# Substitutions in a nanobody against a Roseovarius DUF6455 protein

The target was a DUF6455 domain-containing protein from Roseovarius.

Target sequence: MPDVTPLGHPRHHYWLVQGMARATGLDLPGAVREGRLGLHDWADIVHHCRSCAGAGWCDQWLAGDPHVTSPPRTCRNRAALAALKIEQELAKA

Starting nanobody, numbered sequentially rather than by an antibody scheme: DVQLQESGGGLVQAGGSLRLSCAASGSISDLHLLGWWRQAPGKEREFVARIITGLSPRLADSVKGRFTISIDSAENTLALQMNRLKPEDTAVYYCFAFDNGPYWGQGTQVTVSS

The two are predicted to dock like this:
């Protein structure tokens, strides 16, 4: 029989995504306001986060108020968040 | 380190089309931020279009509806399809990738005559 893993709670993962962005210096609300990130893509980022088995680890890690150049390798959104941060830096020039 | 080489530029009449390609030295699927910027004479380099892995492509407002950005996995290239070209699109077009640092191509000239 196929395994079905339930998704994590949407409100919880909204905050995890924003916390991860803050840890890297990415202004996600600003990206949305400036049109660099569409609402469908925002929802996809949250959805990918909801599929992650490591929400508990992520909570604990974010509670330490980390400051990093890119998200940890375990983050399902690592590539997207890192790329959005680079796009943000290019726009500030 | 990533090496990028653009091709497909040239002279075209207004209303015409061109397709730019950017060949990458490594697997393009390993690059999570790819795009095109352009620089017209006397102006600063400006954003045209980019792809971020897992997100919808983003294009500058001035080219939306006319340009399309895509990855050709079989050819290992980033492409920019430019339709309904205007004289204002005249510029050197640069391919860009980020992989632990920014990488730019040498640029390809696009000239749109009225």
């Amino acid at each position: 029989m196929p395994d079905v893993t339930p998704l994590g709670h949407p409100r919880h993962h909204y905050w995890l995504v924003q916390g991860m962005a803050r840890a890297t210096g990415l202004d996600l609300p600003g990206a949305v306001r400036e049109g660099r990130l569409g609402l469908h893509d925002w929802a996809d980022i949250v959805h990918h986060c909801r599929s992650c088995a490591g929400a508990g680890w992520c909570d604990q890690w974010l509670a330490g108020d980390p400051h990093v150049t890119s998200p940890p390798r375990t983050c399902r959104n690592r590539a997207a968040l890192a790329a959005l941060k680079i796009e943000q830096e290019l726009a500030k020039a | 380190d990533v090496q990028l080489q653009e091709s497909g530029g040239g002279l075209v009449q207004a209303g015409g089309s061109l397709r730019l390609s950017c060949a990458a030295s490594g697997s393009i699927s390993d690059l999570h931020l790819l795009g095109w910027w352009r620089q017209a004479p006397g102006k600063e380099r400006e954003f045209v279009a980019r792809i971020i892995t897992g997100l919808s492509p983003r294009l500058a407002d001035s080219v939306k509806g006319r340009f399309t950005i895509s990855i050709d996995s079989a050819e290992n290239t980033l492409a920019l399809q430019m339709n309904r070209l205007k004289p204002e699109d005249t510029a050197v077009y640069y391919c860009f990738a980020f992989d632990n640092g920014p990488y730019w191509g040498q640029g390809t000239q696009v000239t749109v005559s009225s």

All structures and effects on binding described here were computed predictions, not laboratory measurements.

## 1. I52V

With I52V in CDR2, the nanobody was expected to be a much weaker binder than the starting design, which remained the baseline. I52 had rested against target A83 and L84, whereas valine reached only A83. Binder L55 picked up target A80, but that apparently did not make up for the shorter side chain at 52.

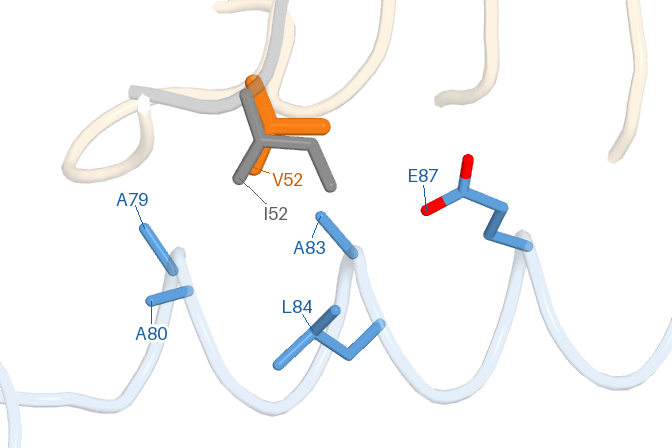
I52V, with the old side chain in gray, the new one in orange, and target A79, A80, A83, L84 and E87 in blue. These views use one predicted model apiece and draw its polar contacts as dashes; only those that persist from model to model count as bonds in the text.

## 2. R58K

The CDR2 substitution R58K was predicted to give a far weaker binder and was dropped. Arginine had lain against target R36 and formed a salt bridge with target E87. The variant could not be placed reliably on the target, so its contacts were unknown. Lysine preserved the charge, suggesting that arginine's reach or flat guanidinium group mattered.

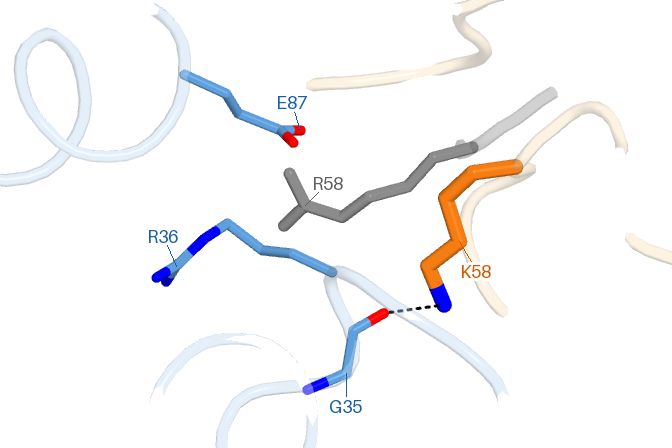
R58K beside target G35, R36 and E87.

## 3. R50K

R50K, also in CDR2, was expected to make a weaker binder and was not kept. Like arginine, lysine hydrogen-bonded to the backbone of target R36 and formed a salt bridge with target E87. The losses came elsewhere: binder L33 left target I86, binder L55 left target L84, and binder S56 lost its side-chain hydrogen bond to target D41. Accommodating lysine may have disturbed the surrounding fit.

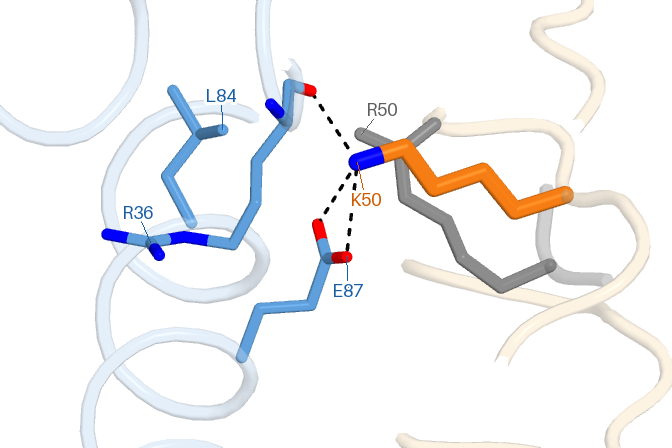
R50K with target R36, L84 and E87.

## 4. L55Y

A weaker binder was predicted for L55Y in CDR2, so the baseline stood. Leucine had nestled among target L37, D41, I45 and L84. Tyrosine instead met target D44, I45, H48 and A80, hydrogen-bonding to H48 and N77.

The nanobody shifted, gaining contacts such as binder W37 with target E87, but losing others, including the hydrogen bond from binder R50 to the backbone of target R36. The larger, more polar ring seemed to find new partners at the expense of the original arrangement.

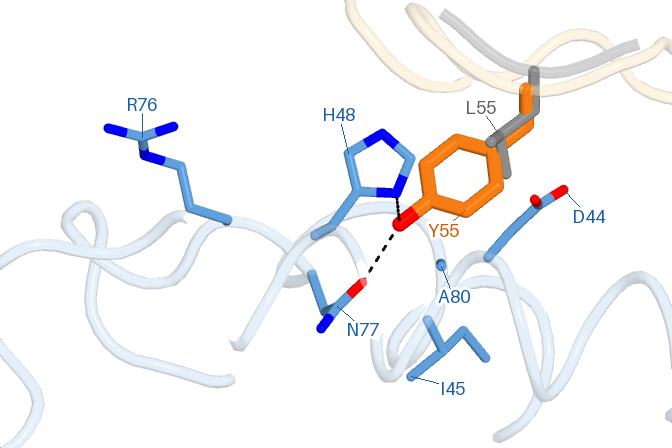
L55Y with target D44, I45, H48, N77 and A80, the old binder laid onto the new pose.

## 5. H32Y

The CDR1 variant H32Y was expected to be a stronger binder and became the baseline. Histidine had touched only target A79, while tyrosine covered A82 as well. Binder F98 added target A82 and A83, and binder L33 exchanged target I86 for A83. Alanines leave room on a helix surface, and the larger ring plausibly filled that space better.

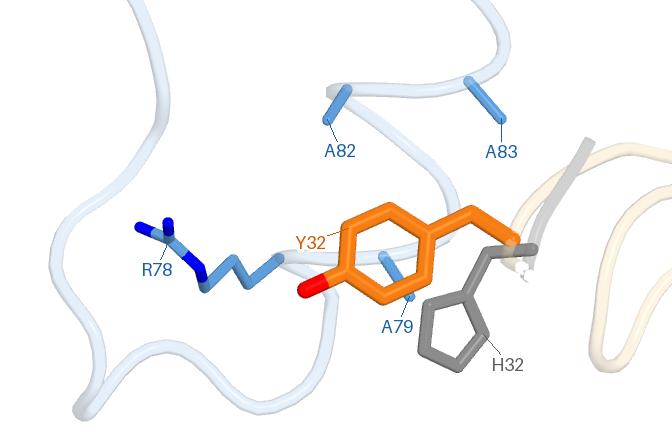
H32Y alongside target R78, A79, A82 and A83.

## 6. P102S

Adding P102S in CDR3 gave what was expected to be a stronger binder, and this variant, carrying both Y32 and S102, became the baseline. Proline had made no consistent contact with the target, and serine only grazed target I86, so the contacts did not explain the gain. Removing proline's backbone constraint may have let the loop settle more comfortably.

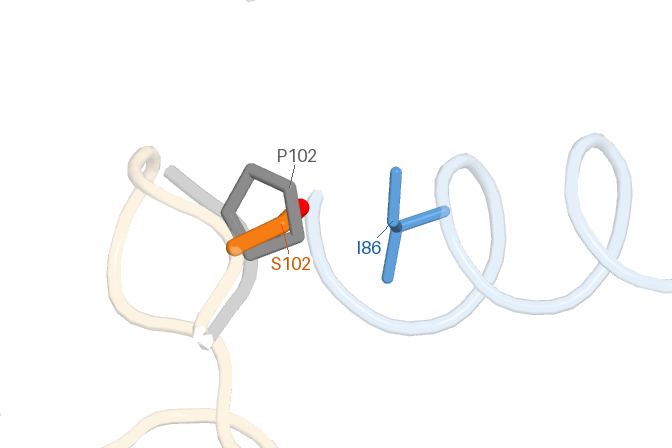
P102S near target I86.

## 7. Y32F

Y32F in CDR1 was expected to be about as strong a binder as the baseline, which kept its tyrosine. In the current baseline, Y32 also hydrogen-bonded to target R78. Phenylalanine lost that bond but still covered target A79 and A82, which suggested that the ring supplied most of the benefit and the hydroxyl little.

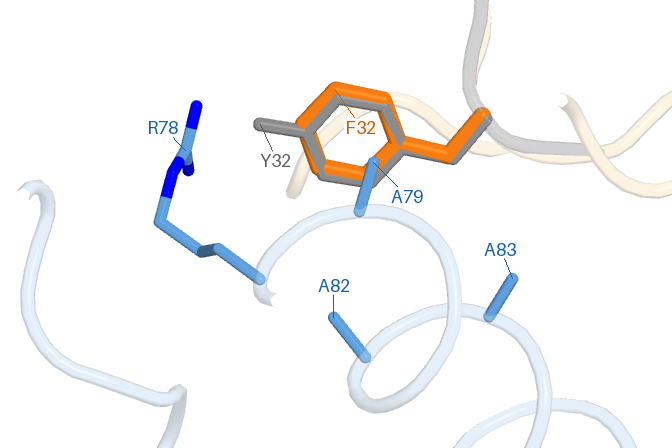
Y32F with target R78, A79, A82 and A83.

## 8. F98W

In CDR3, F98W yielded a predicted weaker binder and was set aside. Tryptophan met the same target residues as phenylalanine: A82, A83 and I86. However, binder Y32 lost target A82, binder W104 lost target L90, and binder R58 lost a hydrogen bond to the backbone of target G35. The bulkier ring may have held other parts of the nanobody away from the surface.

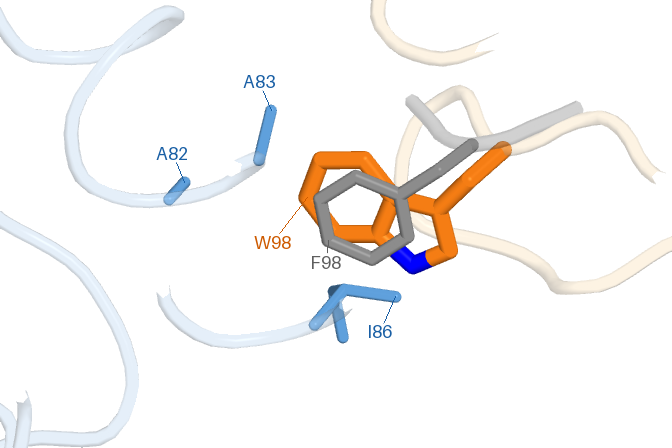
F98W beside target A82, A83 and I86.

## 9. R50N

The nanobody bearing R50N in CDR2 was expected to be a weaker binder, and arginine stayed. Asparagine hydrogen-bonded to target E87 but gave up the salt bridge and the bond to the backbone of target R36. Binder R58 also lost its bond to target G35. A short, neutral amide seemed a poor replacement for a long cation opposite this glutamate.

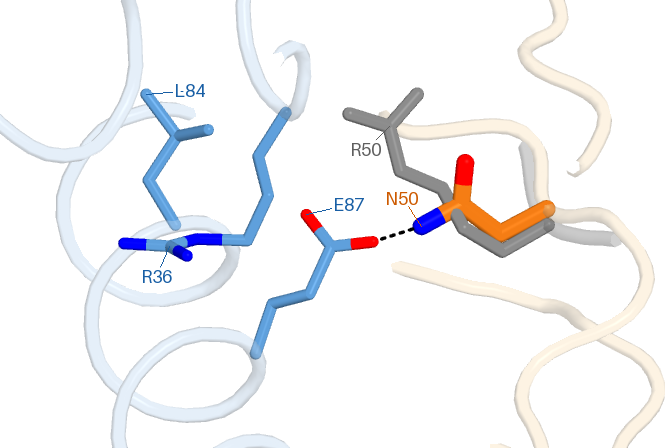
R50N with target R36, L84 and E87.

## 10. S56T

Neither a stronger nor a weaker binder was expected from S56T in CDR2, and it was not adopted. Threonine preserved serine's backbone and side-chain hydrogen bonds to target D41, and added packing and a hydrogen bond with target H40. The shared hydroxyl apparently sufficed, since the extra contacts brought no clear predicted gain.

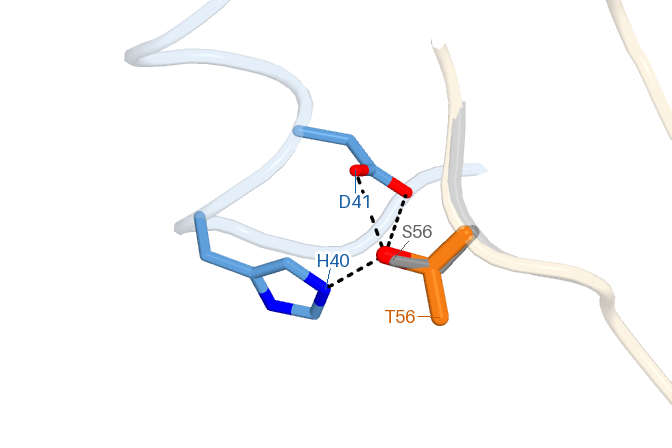
S56T next to target H40 and D41.

## 11. N100T

The CDR3 substitution N100T was predicted to give a comparable binder, leaving the baseline unchanged. Asparagine had only brushed target S70, R78 and A82, and threonine just skimmed R78. The position seemed to lie at the rim of the interface, where exchanging small polar side chains mattered little.

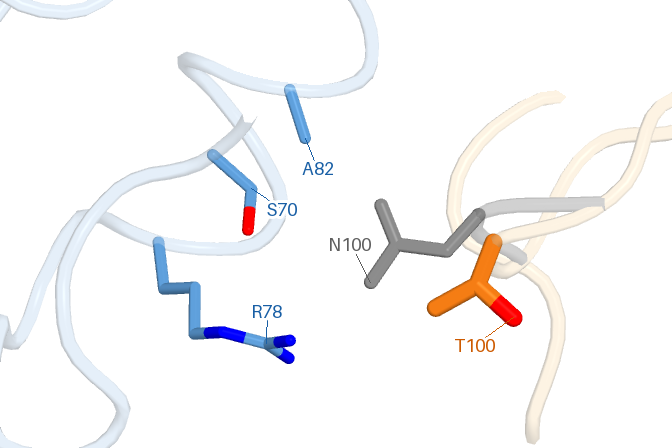
N100T near target S70, R78 and A82.

## 12. L55W

L55W in CDR2 was expected to produce a weaker binder and was discarded. Tryptophan retained leucine's contacts with target D41, I45 and L84 and extended to L37 and A80. Its binder neighbour S56, however, lost its backbone and side-chain hydrogen bonds to target D41. As with tyrosine, a large ring here appeared to cost more in nearby polar contacts than it earned in packing.

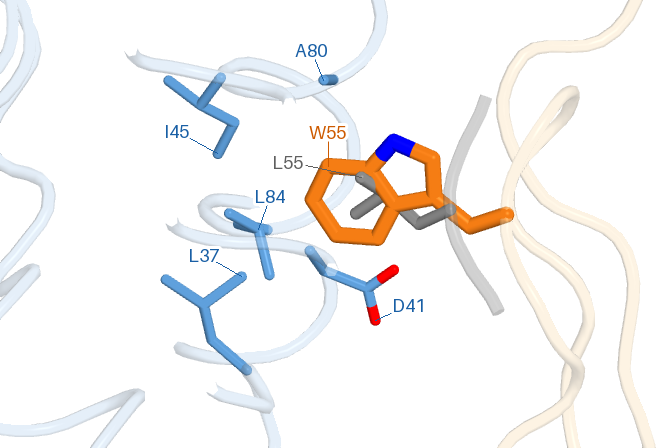
L55W among target L37, D41, I45, A80 and L84.

## 13. Y32V

For Y32V in CDR1, the expectation was a weaker binder, so tyrosine was retained. Valine still touched target A79 but lost the packing against A82 and the hydrogen bond to R78. Phenylalanine had shed the same bond without evident cost, which pointed to the missing ring and its reach along the helix as the likelier cause.

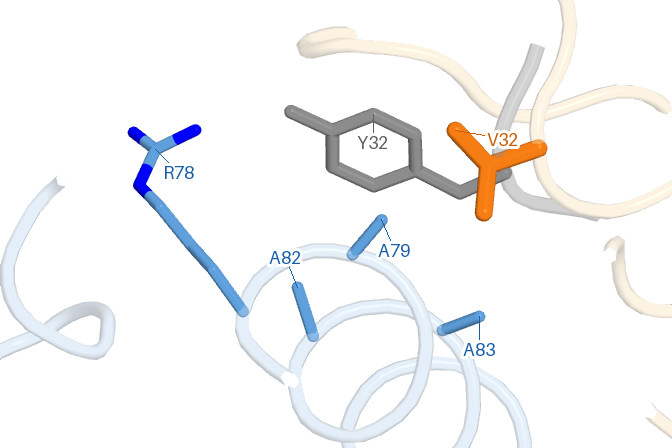
Y32V alongside target R78, A79, A82 and A83.

## 14. L33M

The variant with L33M in CDR1 was expected to be a binder of similar strength and was not carried forward. Leucine had leaned on target A83, and the longer methionine reached I86 too. Either hydrophobic side chain seemed adequate for this nonpolar stretch of helix.

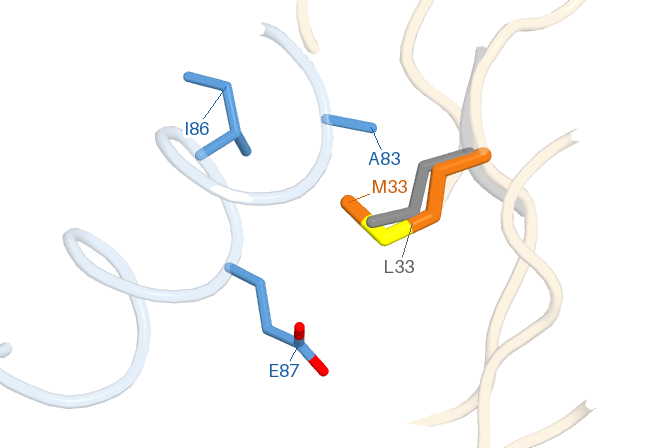
L33M with target A83, I86 and E87.

## 15. F98M

F98M in CDR3 left the nanobody a weaker binder in the prediction, and F98 stayed. Methionine kept the contacts with target A82, A83 and I86, and binder N100 even gained a hydrogen bond to target R78. The contacts therefore did not account for the decline. A rigid, flat ring may have fitted the helix more closely than a flexible chain.

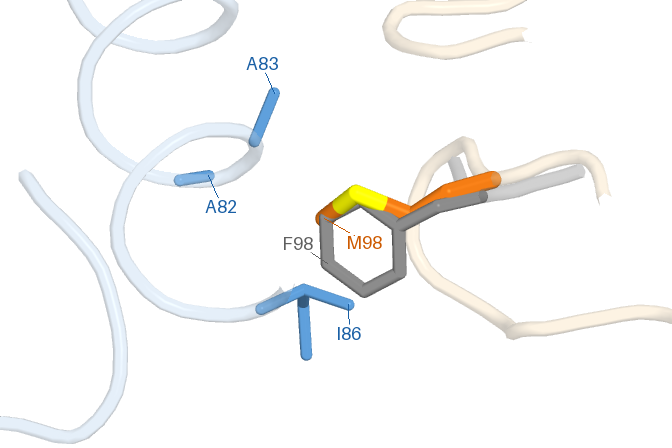
F98M beside target A82, A83 and I86.

## 16. I52V

The CDR2 substitution I52V, now made alongside Y32 and S102, was again expected to give a weaker binder and was dropped. In this baseline, isoleucine spanned target A80, A83 and L84, while valine held only A83. A setback in both backgrounds suggested that isoleucine's extra carbon filled useful space.

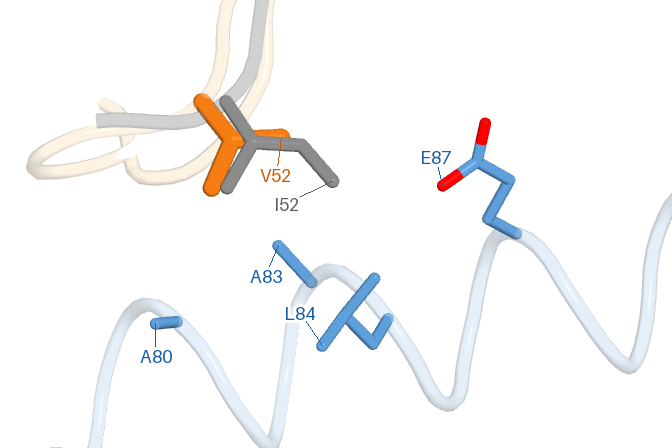
I52V with target A80, A83, L84 and E87.

## 17. L55P

A far weaker binder was expected from L55P in CDR2, and the baseline was kept. Leucine had sat against target D41, I45 and L84, but no dependable arrangement of the complex emerged with proline. Proline has less reach and restricts the backbone, so it may have both removed packing and distorted the loop.

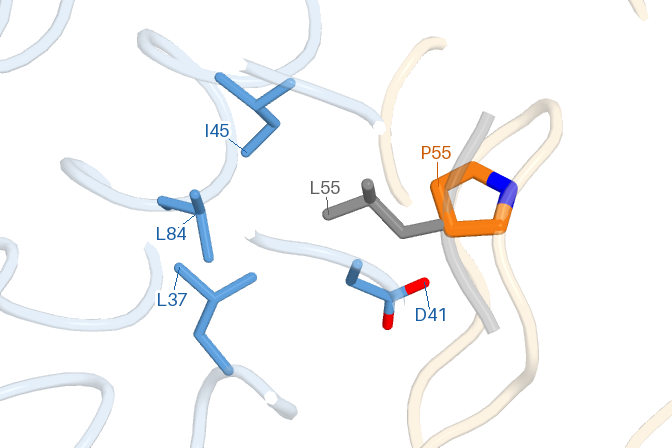
L55P with target L37, D41, I45 and L84, the variant laid onto the earlier design's pose.

## 18. F96L

With F96L in CDR3, the variant was predicted to be a weaker binder and was not retained. Phenylalanine had pressed against target L90, which leucine scarcely reached. The smaller side chain probably left this hydrophobic residue, near the end of the helix, less well covered.

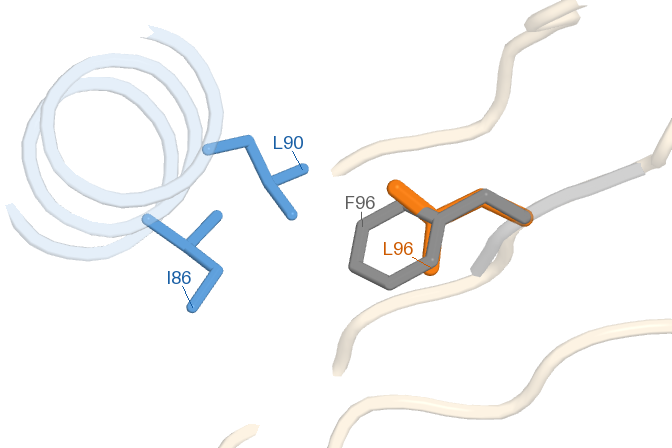
F96L near target I86 and L90.

## 19. L33P

L33P in CDR1 was expected to make a much weaker binder, so leucine remained. L33 had contacted target A83, whereas the variant's placement was too uncertain to assign contacts. Since methionine had been tolerated, a backbone effect was plausible: proline lacks an amide hydrogen and may have deformed the segment carrying binder Y32.

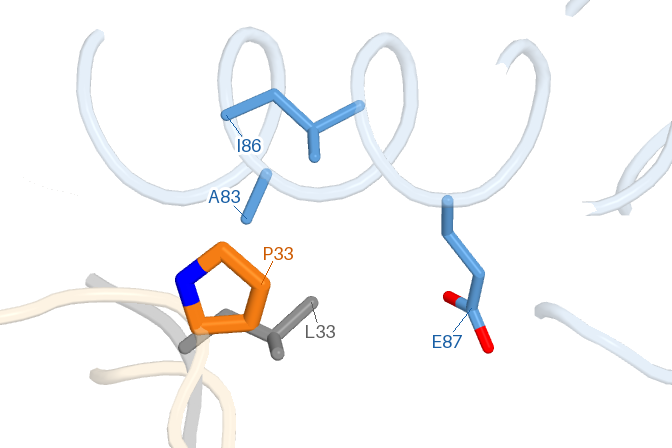
L33P with target A83, I86 and E87.

## The best design and what the predictions favored

The best design carried H32Y and P102S. It was expected to be a much stronger binder than the starting nanobody, and its interface was modelled with confidence.

Final sequence: DVQLQESGGGLVQAGGSLRLSCAASGSISDLYLLGWWRQAPGKEREFVARIITGLSPRLADSVKGRFTISIDSAENTLALQMNRLKPEDTAVYYCFAFDNGSYWGQGTQVTVSS

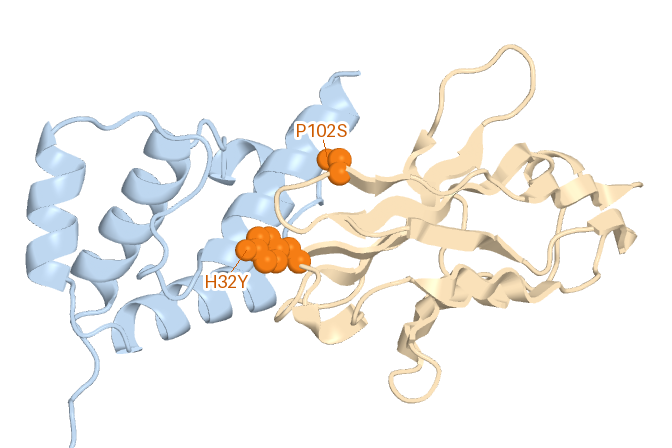
The whole final complex, with the target in pale blue, the binder in pale orange, and side chains that differ from the start as orange spheres.

The predictions favored close hydrophobic coverage of the target's helical surface from A79 to L90. On the binder, this meant tyrosine or phenylalanine at 32 over target A79 and A82, leucine or methionine at 33 against A83, and isoleucine at 52 across A80, A83 and L84. Phenylalanine was preferred at binder 98, against target A82, A83 and I86, and at binder 96, against target L90. Binder framework residues W37 and W104 also contacted L90, though neither was varied.

Polar contacts bordered this surface. Arginine was favored at binder 50 and 58, where it paired with target E87 and bonded to the target backbone at R36 and G35, respectively. Serine or threonine at binder 56 suited target D41, while leucine at binder 55 fitted against target I45 and L84. At the periphery, binder 100 accepted asparagine or threonine, and binder 102 did better with serine than proline.

The predictions disfavored proline at binder 33 or 55, large rings at 55, tryptophan or methionine at 98, and smaller aliphatic side chains at 32, 52 or 96. Lysine replaced neither arginine successfully, and asparagine fell short at 50. Preserving charge or adding contacts was not enough in itself: the predictions appeared to favor side chains that filled their own space while leaving their neighbours' interactions intact.